The target is the DNA mismatch repair protein MSH4, from rosids, possibly one domain of it.

Target sequence: MEDDGRERSSFVIGLIENRAKEVGVAAFDLRLASLHLSQYIETSSSYQNTKTLLHFYDPMVIIVSPNKLAPDGMVGVSELVDRFYFAVKKVVMARSCFDDTKGAVLIKNLAAKEPSALGLDTYYKQYYLCLAAAAATIKWYFQT

Starting binder, the first incumbent: MTLREEFERELAEIKRKLRAARTPEEVEAVRREKEAFLRRWQQRLGFAFIVWDEVERELAARQ

Predicted complex (target, then binder):
């Protein structure tokens, strides 16, 4: 409750995690039409990188996958959002919306460039999570 | 001022320099400044990121 009087940013953030504690992020600024992409491995259960990122962007909406790939649990980033960011609107979008192939196409169309031209110097299959997050986030943007 | 606001203020200064740049050499200097800016912020924040923002769009248009 420490800053509830401050105007929230115009960022919307999509998050998705794989089983290796790798997190893909797409942060889209509704005001500037700016897209920030990040993908990283969380080295501990504290999710320090994700917490720092969420604090930095201060998003108005967080979009997560329902992604209960294991029958016995939720994806850890979704649980993180529930525990520590419960005042932020959480949107759960179907897993099919987190489609890295569609993400690559959307970025190509938006930027008139291949995703590698945005500074993704490695093969885009390696960075599939942030592309998947981008697909979901941009789809949410166009639906609303 | 939040960290994001600090980031955006520094980015706005880079944008101003790009708009004032008239020669290819000046544009390249701005490109290098943007790269250094992003490296500093990645180190400060502790995560890597790629940005497609107004500066990147303008740099691409001037190629």

Everything below is computed, not measured: a model predicts each structure, and a score of its predicted interface, not a laboratory test, decides how each variant fares against the incumbent.

### Trial 1: Arg4Ala and Arg57Trp

What do Arg4Ala and Arg57Trp, made together, do to the strength of the complex? They are predicted to weaken it greatly, so the starting design stays the incumbent. Arg4, in the binder's first helix, packs against the target's Ser9, Phe11, Phe56 and Tyr57, and its side chain hydrogen-bonds to the backbone of Tyr57. Arg57, in the third helix, hydrogen-bonds to the backbone of the target's Leu32 and Ala33. The variant has no reliable predicted pose, so its new contacts can't be read. Alanine is probably too short to replace what Arg4 does, but the pair doesn't show which edit matters more.

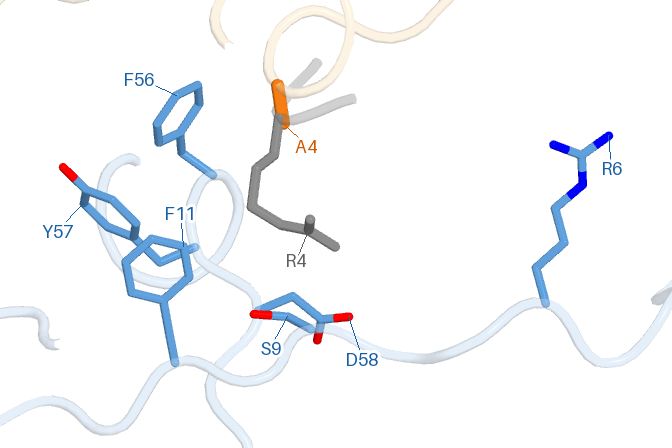
Arg4Ala, with the old side chain in gray, the new one in orange and the target's Ser9, Phe11, Phe56 and Tyr57 in blue. Each close-up shows one of several predicted models, with close polar atoms joined by dashes; the discussion ignores those that don't recur across predictions.

### Trial 2: Arg57Trp

Could Arg57Trp alone give the binder a tighter hold on the target? No, a much looser hold is predicted, and the incumbent stands. Trp57 packs on the target's Leu110, but the hydrogen bonds to the backbone of Leu32 and Ala33 are gone. Nearby, the binder's Ile50 gains packing on Leu37 while Trp52 loses Leu118. The likely reason is that the ring's greasy contact doesn't repay the lost polar ones.

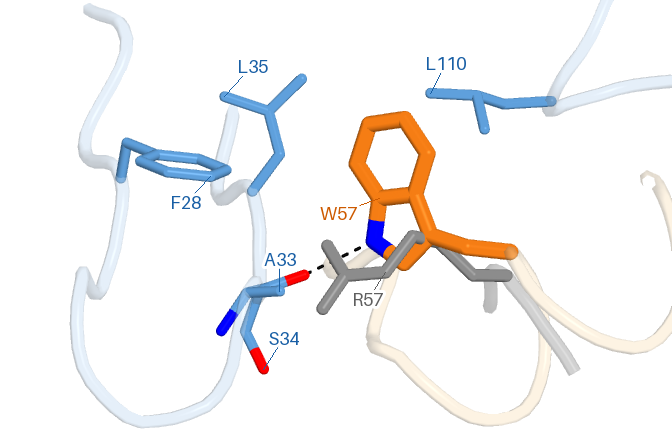
Arg57Trp, with the old binder laid onto the new pose, near the target's Phe28, Ala33, Ser34, Leu35 and Leu110.

### Trial 3: Leu18Val, Phe49Leu and Trp52Ile

If we swap in the Leu18Val, Phe49Leu and Trp52Ile variant, does the binder hold onto the target any differently? Yes, it is predicted to lose hold badly, and the incumbent is unchanged. Leu18, in the first helix, has no steady contact with the target. Phe49, in a loop, only grazes Leu37 and Ser38. Trp52, in the strand, pairs backbone to backbone with Leu35 and packs on Ala111 and Leu118. The model settles on no dependable pose, so the contacts can't explain the loss or assign it to one edit.

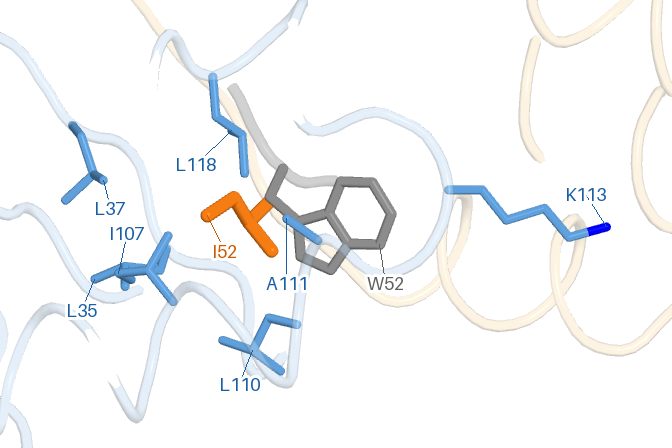
Trp52Ile beside the target's Leu35, Leu37, Ile107, Leu110, Ala111 and Leu118.

### Trial 4: Phe7Met

What does Phe7Met do to the strength of the complex? The prediction is a large weakening, and the incumbent stays. Phe7, in the first helix, packs on the target's His36 and Phe56. Met7 keeps Phe56 but loses His36. Elsewhere, Arg4 lets go of Ser9 and Ile50 lets go of Leu120. Methionine is greasy too, so the missing aromatic ring is the likelier cause.

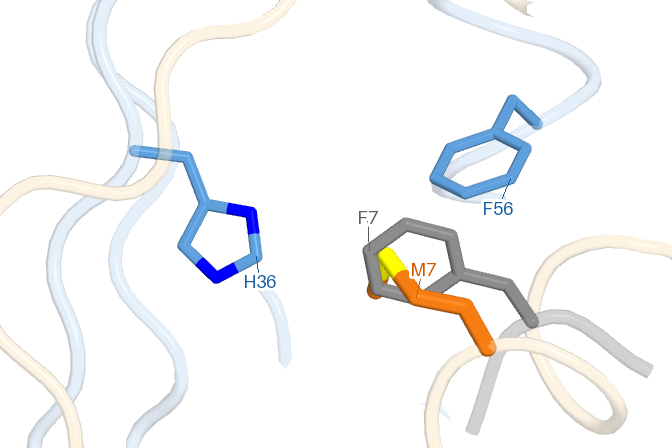
Phe7Met beside the target's His36 and Phe56.

### Trial 5: Asp53Ser

Could Asp53Ser give the binder a tighter hold on the target? No, the hold is expected to be much looser, and the incumbent remains. Asp53 lies in the binder's strand and makes only a glancing contact with the target's Ser34. With serine there, the model finds no pose it can trust. So slight a contact doesn't account for so large a loss, and the cause stays open.

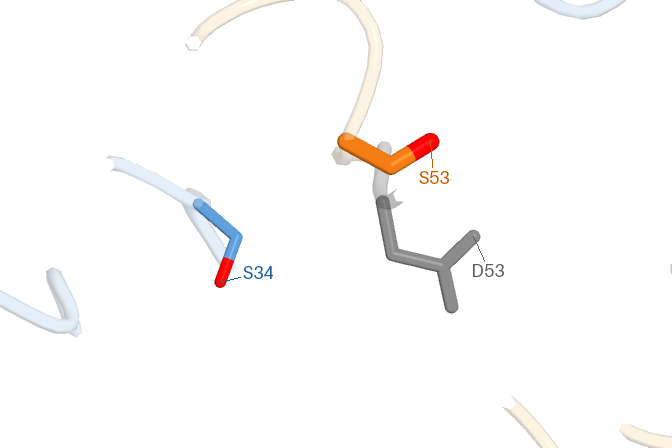
Asp53Ser beside the target's Ser34.

### Trial 6: Val51His and Arg57Leu

If we swap in the Val51His and Arg57Leu variant, does the binder hold onto the target any differently? Yes, by prediction it loses much of its hold, and the incumbent stays. Val51, in the strand, packs on the target's His36; His51 keeps that packing and adds a hydrogen bond to the same residue. Leu57 merely brushes Leu110, and the old bonds to the backbone of Leu32 and Ala33 vanish. The whole pose shifts, with Ile50 losing Leu120 and Trp52 losing Ala111. Leucine's side chain can't hydrogen-bond, which may contribute, though the edits aren't separated.

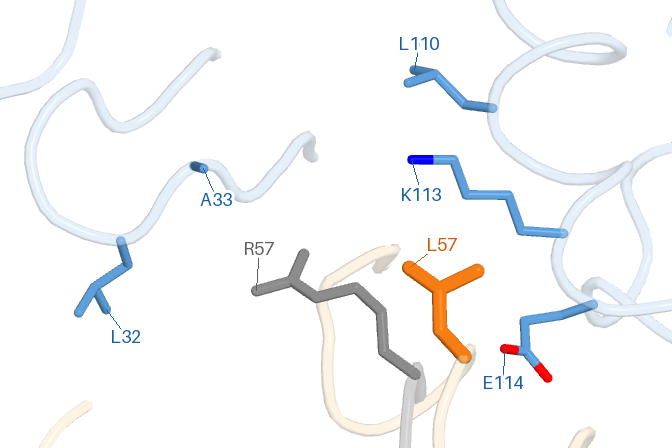
Arg57Leu near the target's Leu32, Ala33, Leu110, Lys113 and Glu114.

### Trial 7: Gln43Glu and Trp52Ile

What do Gln43Glu and Trp52Ile do to the strength of the complex? Together they are predicted to strengthen it, and both carry forward in a new incumbent. Residue 43, in the second helix, has no steady target contact before or after. Ile52 keeps the strand's backbone pairing with Leu35 and packs on Ile107 and Leu110 as well as Ala111 and Leu118. Arg57 gains packing on Leu110 but gives up its bond to Leu32. Isoleucine's compact, greasy side chain probably suits this greasy patch, though Gln43Glu isn't tested apart.

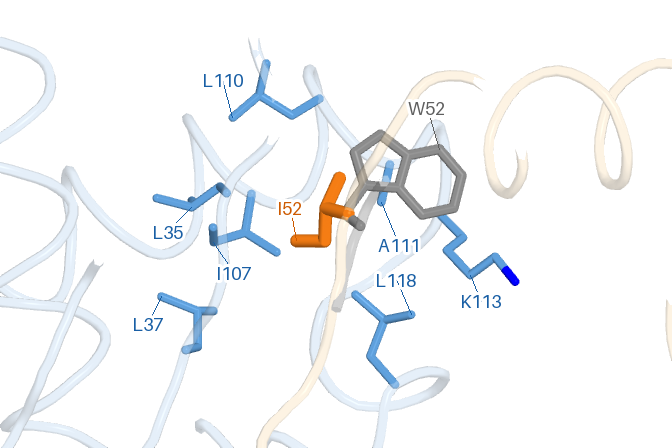
Trp52Ile beside the target's Leu35, Ile107, Leu110, Ala111 and Leu118.

### Trial 8: Leu3Asp, Ala48Pro and Phe49Leu

Could Leu3Asp, Ala48Pro and Phe49Leu give the binder a tighter hold on the target? Yes, a tighter hold is predicted, and all three join the incumbent. Asp3, at the start of the first helix, still packs on Phe56, as Leu3 did. Pro48, in the loop before the strand, keeps its backbone hydrogen bond to Ser38 and adds packing on Tyr40. Leu49 touches the target only lightly, as Phe49 did. Arg4 also gains a bond to the backbone of Phe56, while Glu8 loses a salt bridge with Arg31. Proline's greasy contact with the tyrosine may help, but no single edit can take the credit.

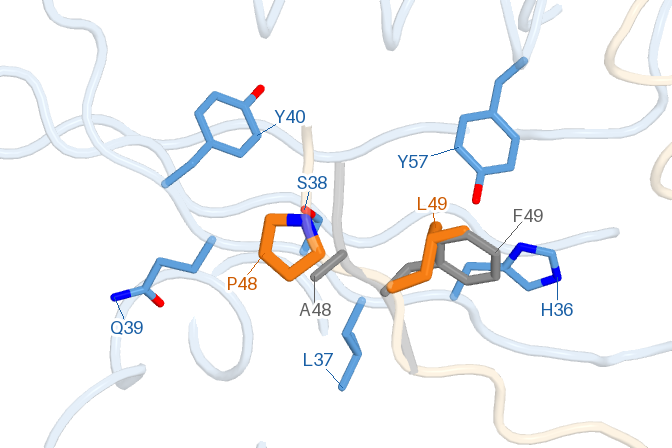
Ala48Pro and Phe49Leu near the target's His36, Leu37, Ser38, Tyr40 and Tyr57.

### Trial 9: Phe47Leu, Pro48Leu and Arg57Phe

If we swap in the Phe47Leu, Pro48Leu and Arg57Phe variant, does the binder hold onto the target any differently? Yes, a large loss of hold is predicted, so the incumbent stays. Phe47, in the loop, packs on the target's Tyr40, Thr52 and Leu53; Leu47 trades Thr52 for Asn49. Leu48 keeps the backbone bond to Ser38 but packs on Tyr127 instead of Tyr40. Phe57 still packs on Leu110 but loses arginine's hydrogen bonds to the backbone of Ala33 and Leu110. That lost bonding is a plausible part of the damage, which the three edits share.

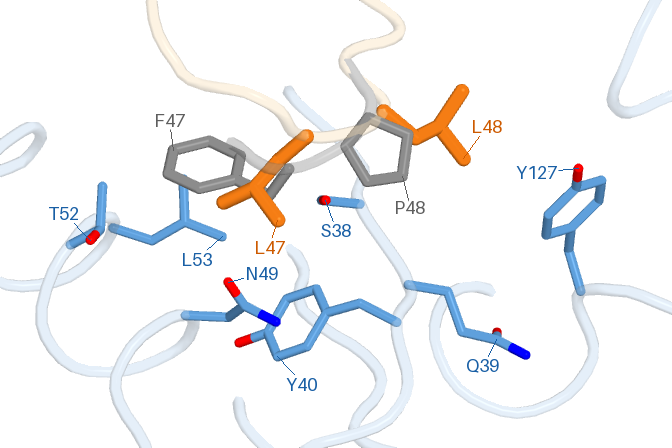
Phe47Leu and Pro48Leu near the target's Ser38, Tyr40, Asn49, Thr52, Leu53 and Tyr127.

### Trial 10: Phe47Met and Glu54Met

What do Phe47Met and Glu54Met do to the strength of the complex? They are predicted to weaken it severely, and the incumbent holds its place. Met47 keeps all of Phe47's partners and adds Asn49. Glu54, in the loop after the strand, packs on Leu32; Met54 packs instead on Phe28, Ala33, Leu35 and Leu110, and pairs with Ala33 through its backbone. The pose shifts, and Pro48 loses Tyr40 while Ile52 loses Leu110. With so much gained at the edited positions, the contacts don't clearly explain the drop.

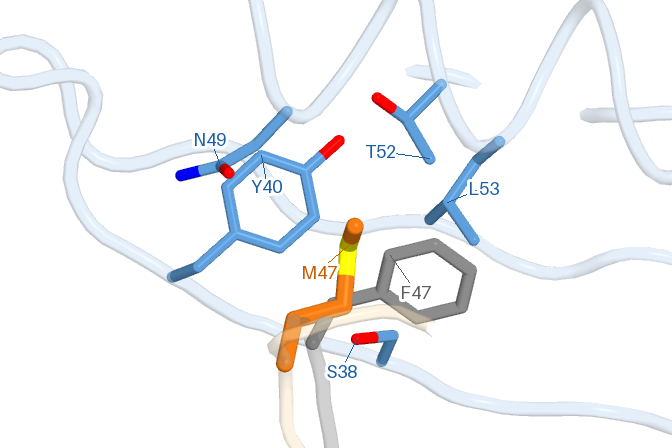
Phe47Met beside the target's Tyr40, Asn49, Thr52 and Leu53.

### Trial 11: Glu5Ile and Glu54Asp

Could Glu5Ile and Glu54Asp give the binder a tighter hold on the target? No, a looser hold is predicted, and the incumbent stays. Residue 5, in the first helix, has no steady target contact with either side chain. Asp54 keeps the negative charge but only skims Leu32 and Ser34, where Glu54 packs on Leu32. Aspartate's shorter reach may be the reason, though Glu5Ile can't be ruled out.

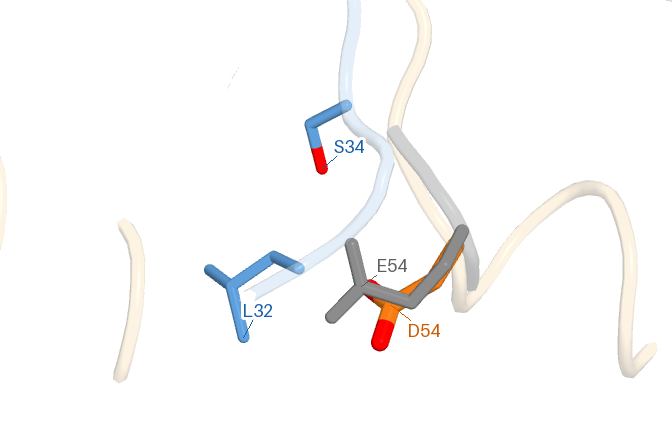
Glu54Asp beside the target's Leu32 and Ser34.

### Trial 12: Phe7Ile, Leu45Gln and Glu54Asn

If we swap in the Phe7Ile, Leu45Gln and Glu54Asn variant, does the binder hold onto the target any differently? Yes, it is expected to lose hold by a wide margin, and the incumbent is kept. In the incumbent, Phe7 packs on His36 and Phe56, Leu45 in the second helix also packs on Phe56, and Glu54 packs on Leu32. The variant's pose is too uncertain to read. Polar glutamine is probably a poor partner for Phe56, but the edits' shares are unknown.

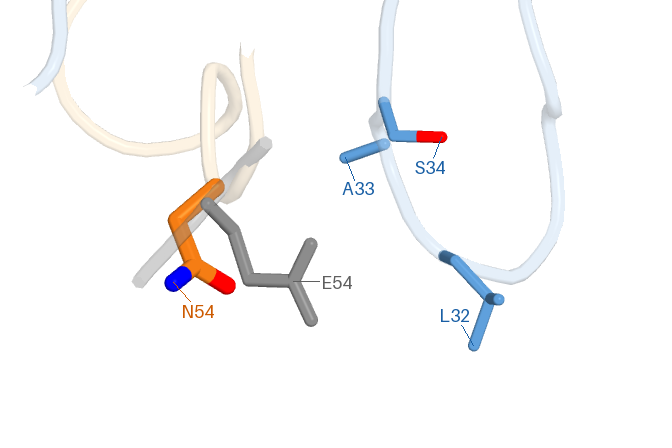
Glu54Asn near the target's Leu32, Ala33 and Ser34.

### Trial 13: Leu11Arg

What does Leu11Arg do to the strength of the complex? It is predicted to weaken it, and the incumbent stays. Leu11, in the first helix, has no steady target contact; Arg11 lightly touches Leu32, Ser34 and His36. The pose shifts: Val55 gains Phe28 and a backbone pairing with Ala33, but Arg57 loses its bond to Ala33 and its packing on Leu110. The new arginine's light touches probably don't make up for what Arg57 gives up.

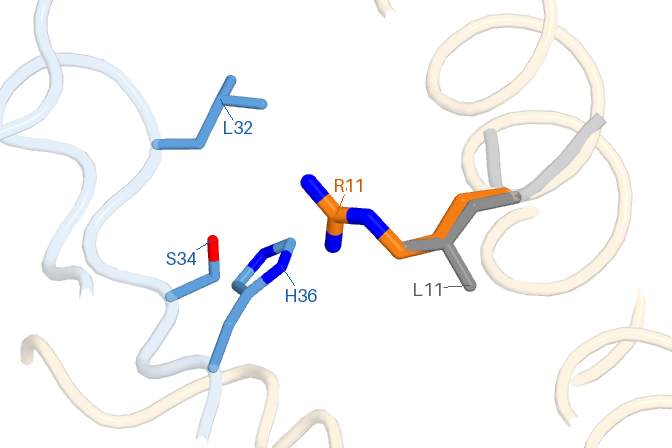
Leu11Arg near the target's Leu32, Ser34 and His36.

### Trial 14: Arg62Leu

Could Arg62Leu give the binder a tighter hold on the target? Yes, a tighter hold is predicted, and Leu62 enters the incumbent. Arg62, in the third helix, has no steady target contact, whereas Leu62 packs on Asn109. In the strand, Ile52 gains Ala117 but loses Ile107 and Ala111, and Asp53 now hydrogen-bonds to Ser34. Glu54 gains a backbone pairing with Ala33, and Glu56 no longer sits near the like-charged Glu114. Leucine, smaller and uncharged, probably settles against this surface more easily than arginine.

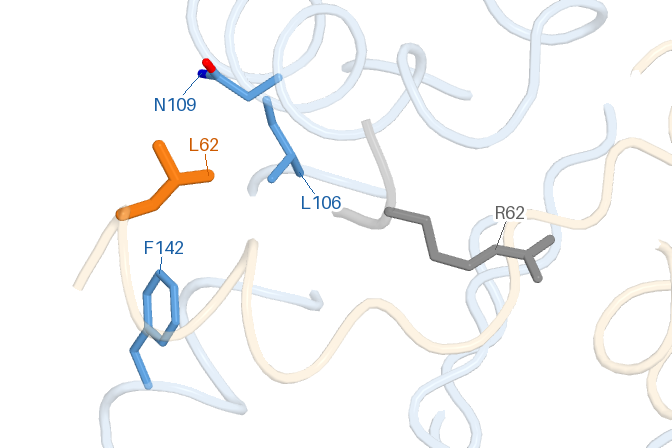
Arg62Leu, with the old binder laid onto the new pose, near the target's Leu106, Asn109 and Phe142.

### Trial 15: Arg31Gln and Val55Glu

If we swap in the Arg31Gln and Val55Glu variant, does the binder hold onto the target any differently? Yes, the prediction is a heavy loss of hold, and the incumbent stays. Arg31, in the second helix, packs on the target's Pro115; Gln31 touches it only lightly. Val55, in the loop before the third helix, packs on Leu110 and pairs with Ala33 through its backbone; Glu55 has no steady contact at all. A charged side chain is probably unwelcome beside greasy Leu110, but the two edits aren't separated.

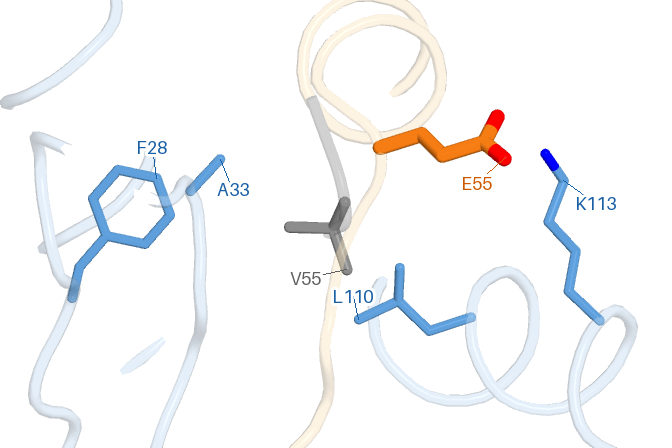
Val55Glu near the target's Phe28, Ala33, Leu110 and Lys113.

### Trial 16: Ile52Tyr, Leu62Val and Gln63Ile

What do Ile52Tyr, Leu62Val and Gln63Ile do to the strength of the complex? They are predicted to weaken it, and the incumbent stands. Tyr52 keeps the backbone pairing with Leu35 and the packing on Leu110 and Glu114, but swaps Ala117 for Ile107. Val62 keeps Asn109 and adds Leu106, while Ile63 packs on Phe142 just as Gln63 does. Elsewhere, Leu59 loses Tyr141 and Asp53 comes close to Glu114. That meeting of two negative charges may be part of the cost.

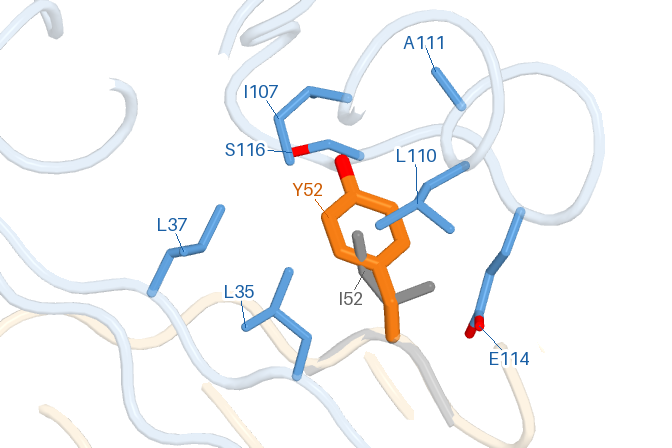
Ile52Tyr near the target's Leu35, Ile107, Leu110, Ala111 and Glu114.

### The best design

The best design is the variant from trial 14, predicted to be far stronger than the start. It carries Leu3Asp, Gln43Glu, Ala48Pro, Phe49Leu, Trp52Ile and Arg62Leu.

Final binder: MTDREEFERELAEIKRKLRAARTPEEVEAVRREKEAFLRRWQERLGFPLIVIDEVERELAALQ

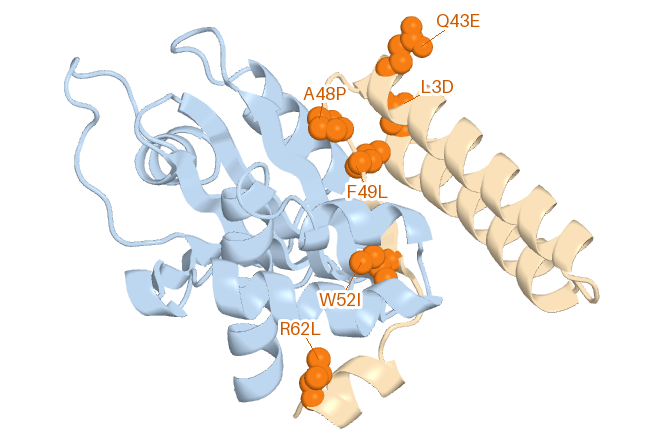
The whole final complex, target pale blue and binder pale orange, with the side chains that differ from the start as orange spheres.

### What this target wants from a binder

The predictions favor greasy side chains around the target's Phe56, His36 and Tyr40. Position 7 wants an aromatic ring: methionine alone costs a lot. Phe47 and Leu45 also look worth keeping, though their replacements were tried only alongside other edits. Arg4, which packs and hydrogen-bonds here, carries the same doubt.

The strand pairs with the target through its backbone, at Leu35 and Leu37. At position 52, isoleucine appears in the better designs, while tryptophan and tyrosine fare worse in grouped comparisons. Asp53 is best kept, though its importance isn't explained. Glu54 outranks methionine, aspartate and asparagine, always in mixed company.

Near Leu110 and Asn109, the predictions favor a greasy residue at 55, with some doubt, and leucine rather than arginine at 62. Arg57 is best left alone: tryptophan there is costly by itself, and leucine and phenylalanine appear only in losing groups. Yet Arg57 has no clear contact in the final design, so its hydrogen bonds can't be the whole story.

What to avoid is trading Phe7's ring for a flexible chain, placing arginine at position 11 and, more tentatively, setting negative charge against Leu110 or close to Glu114.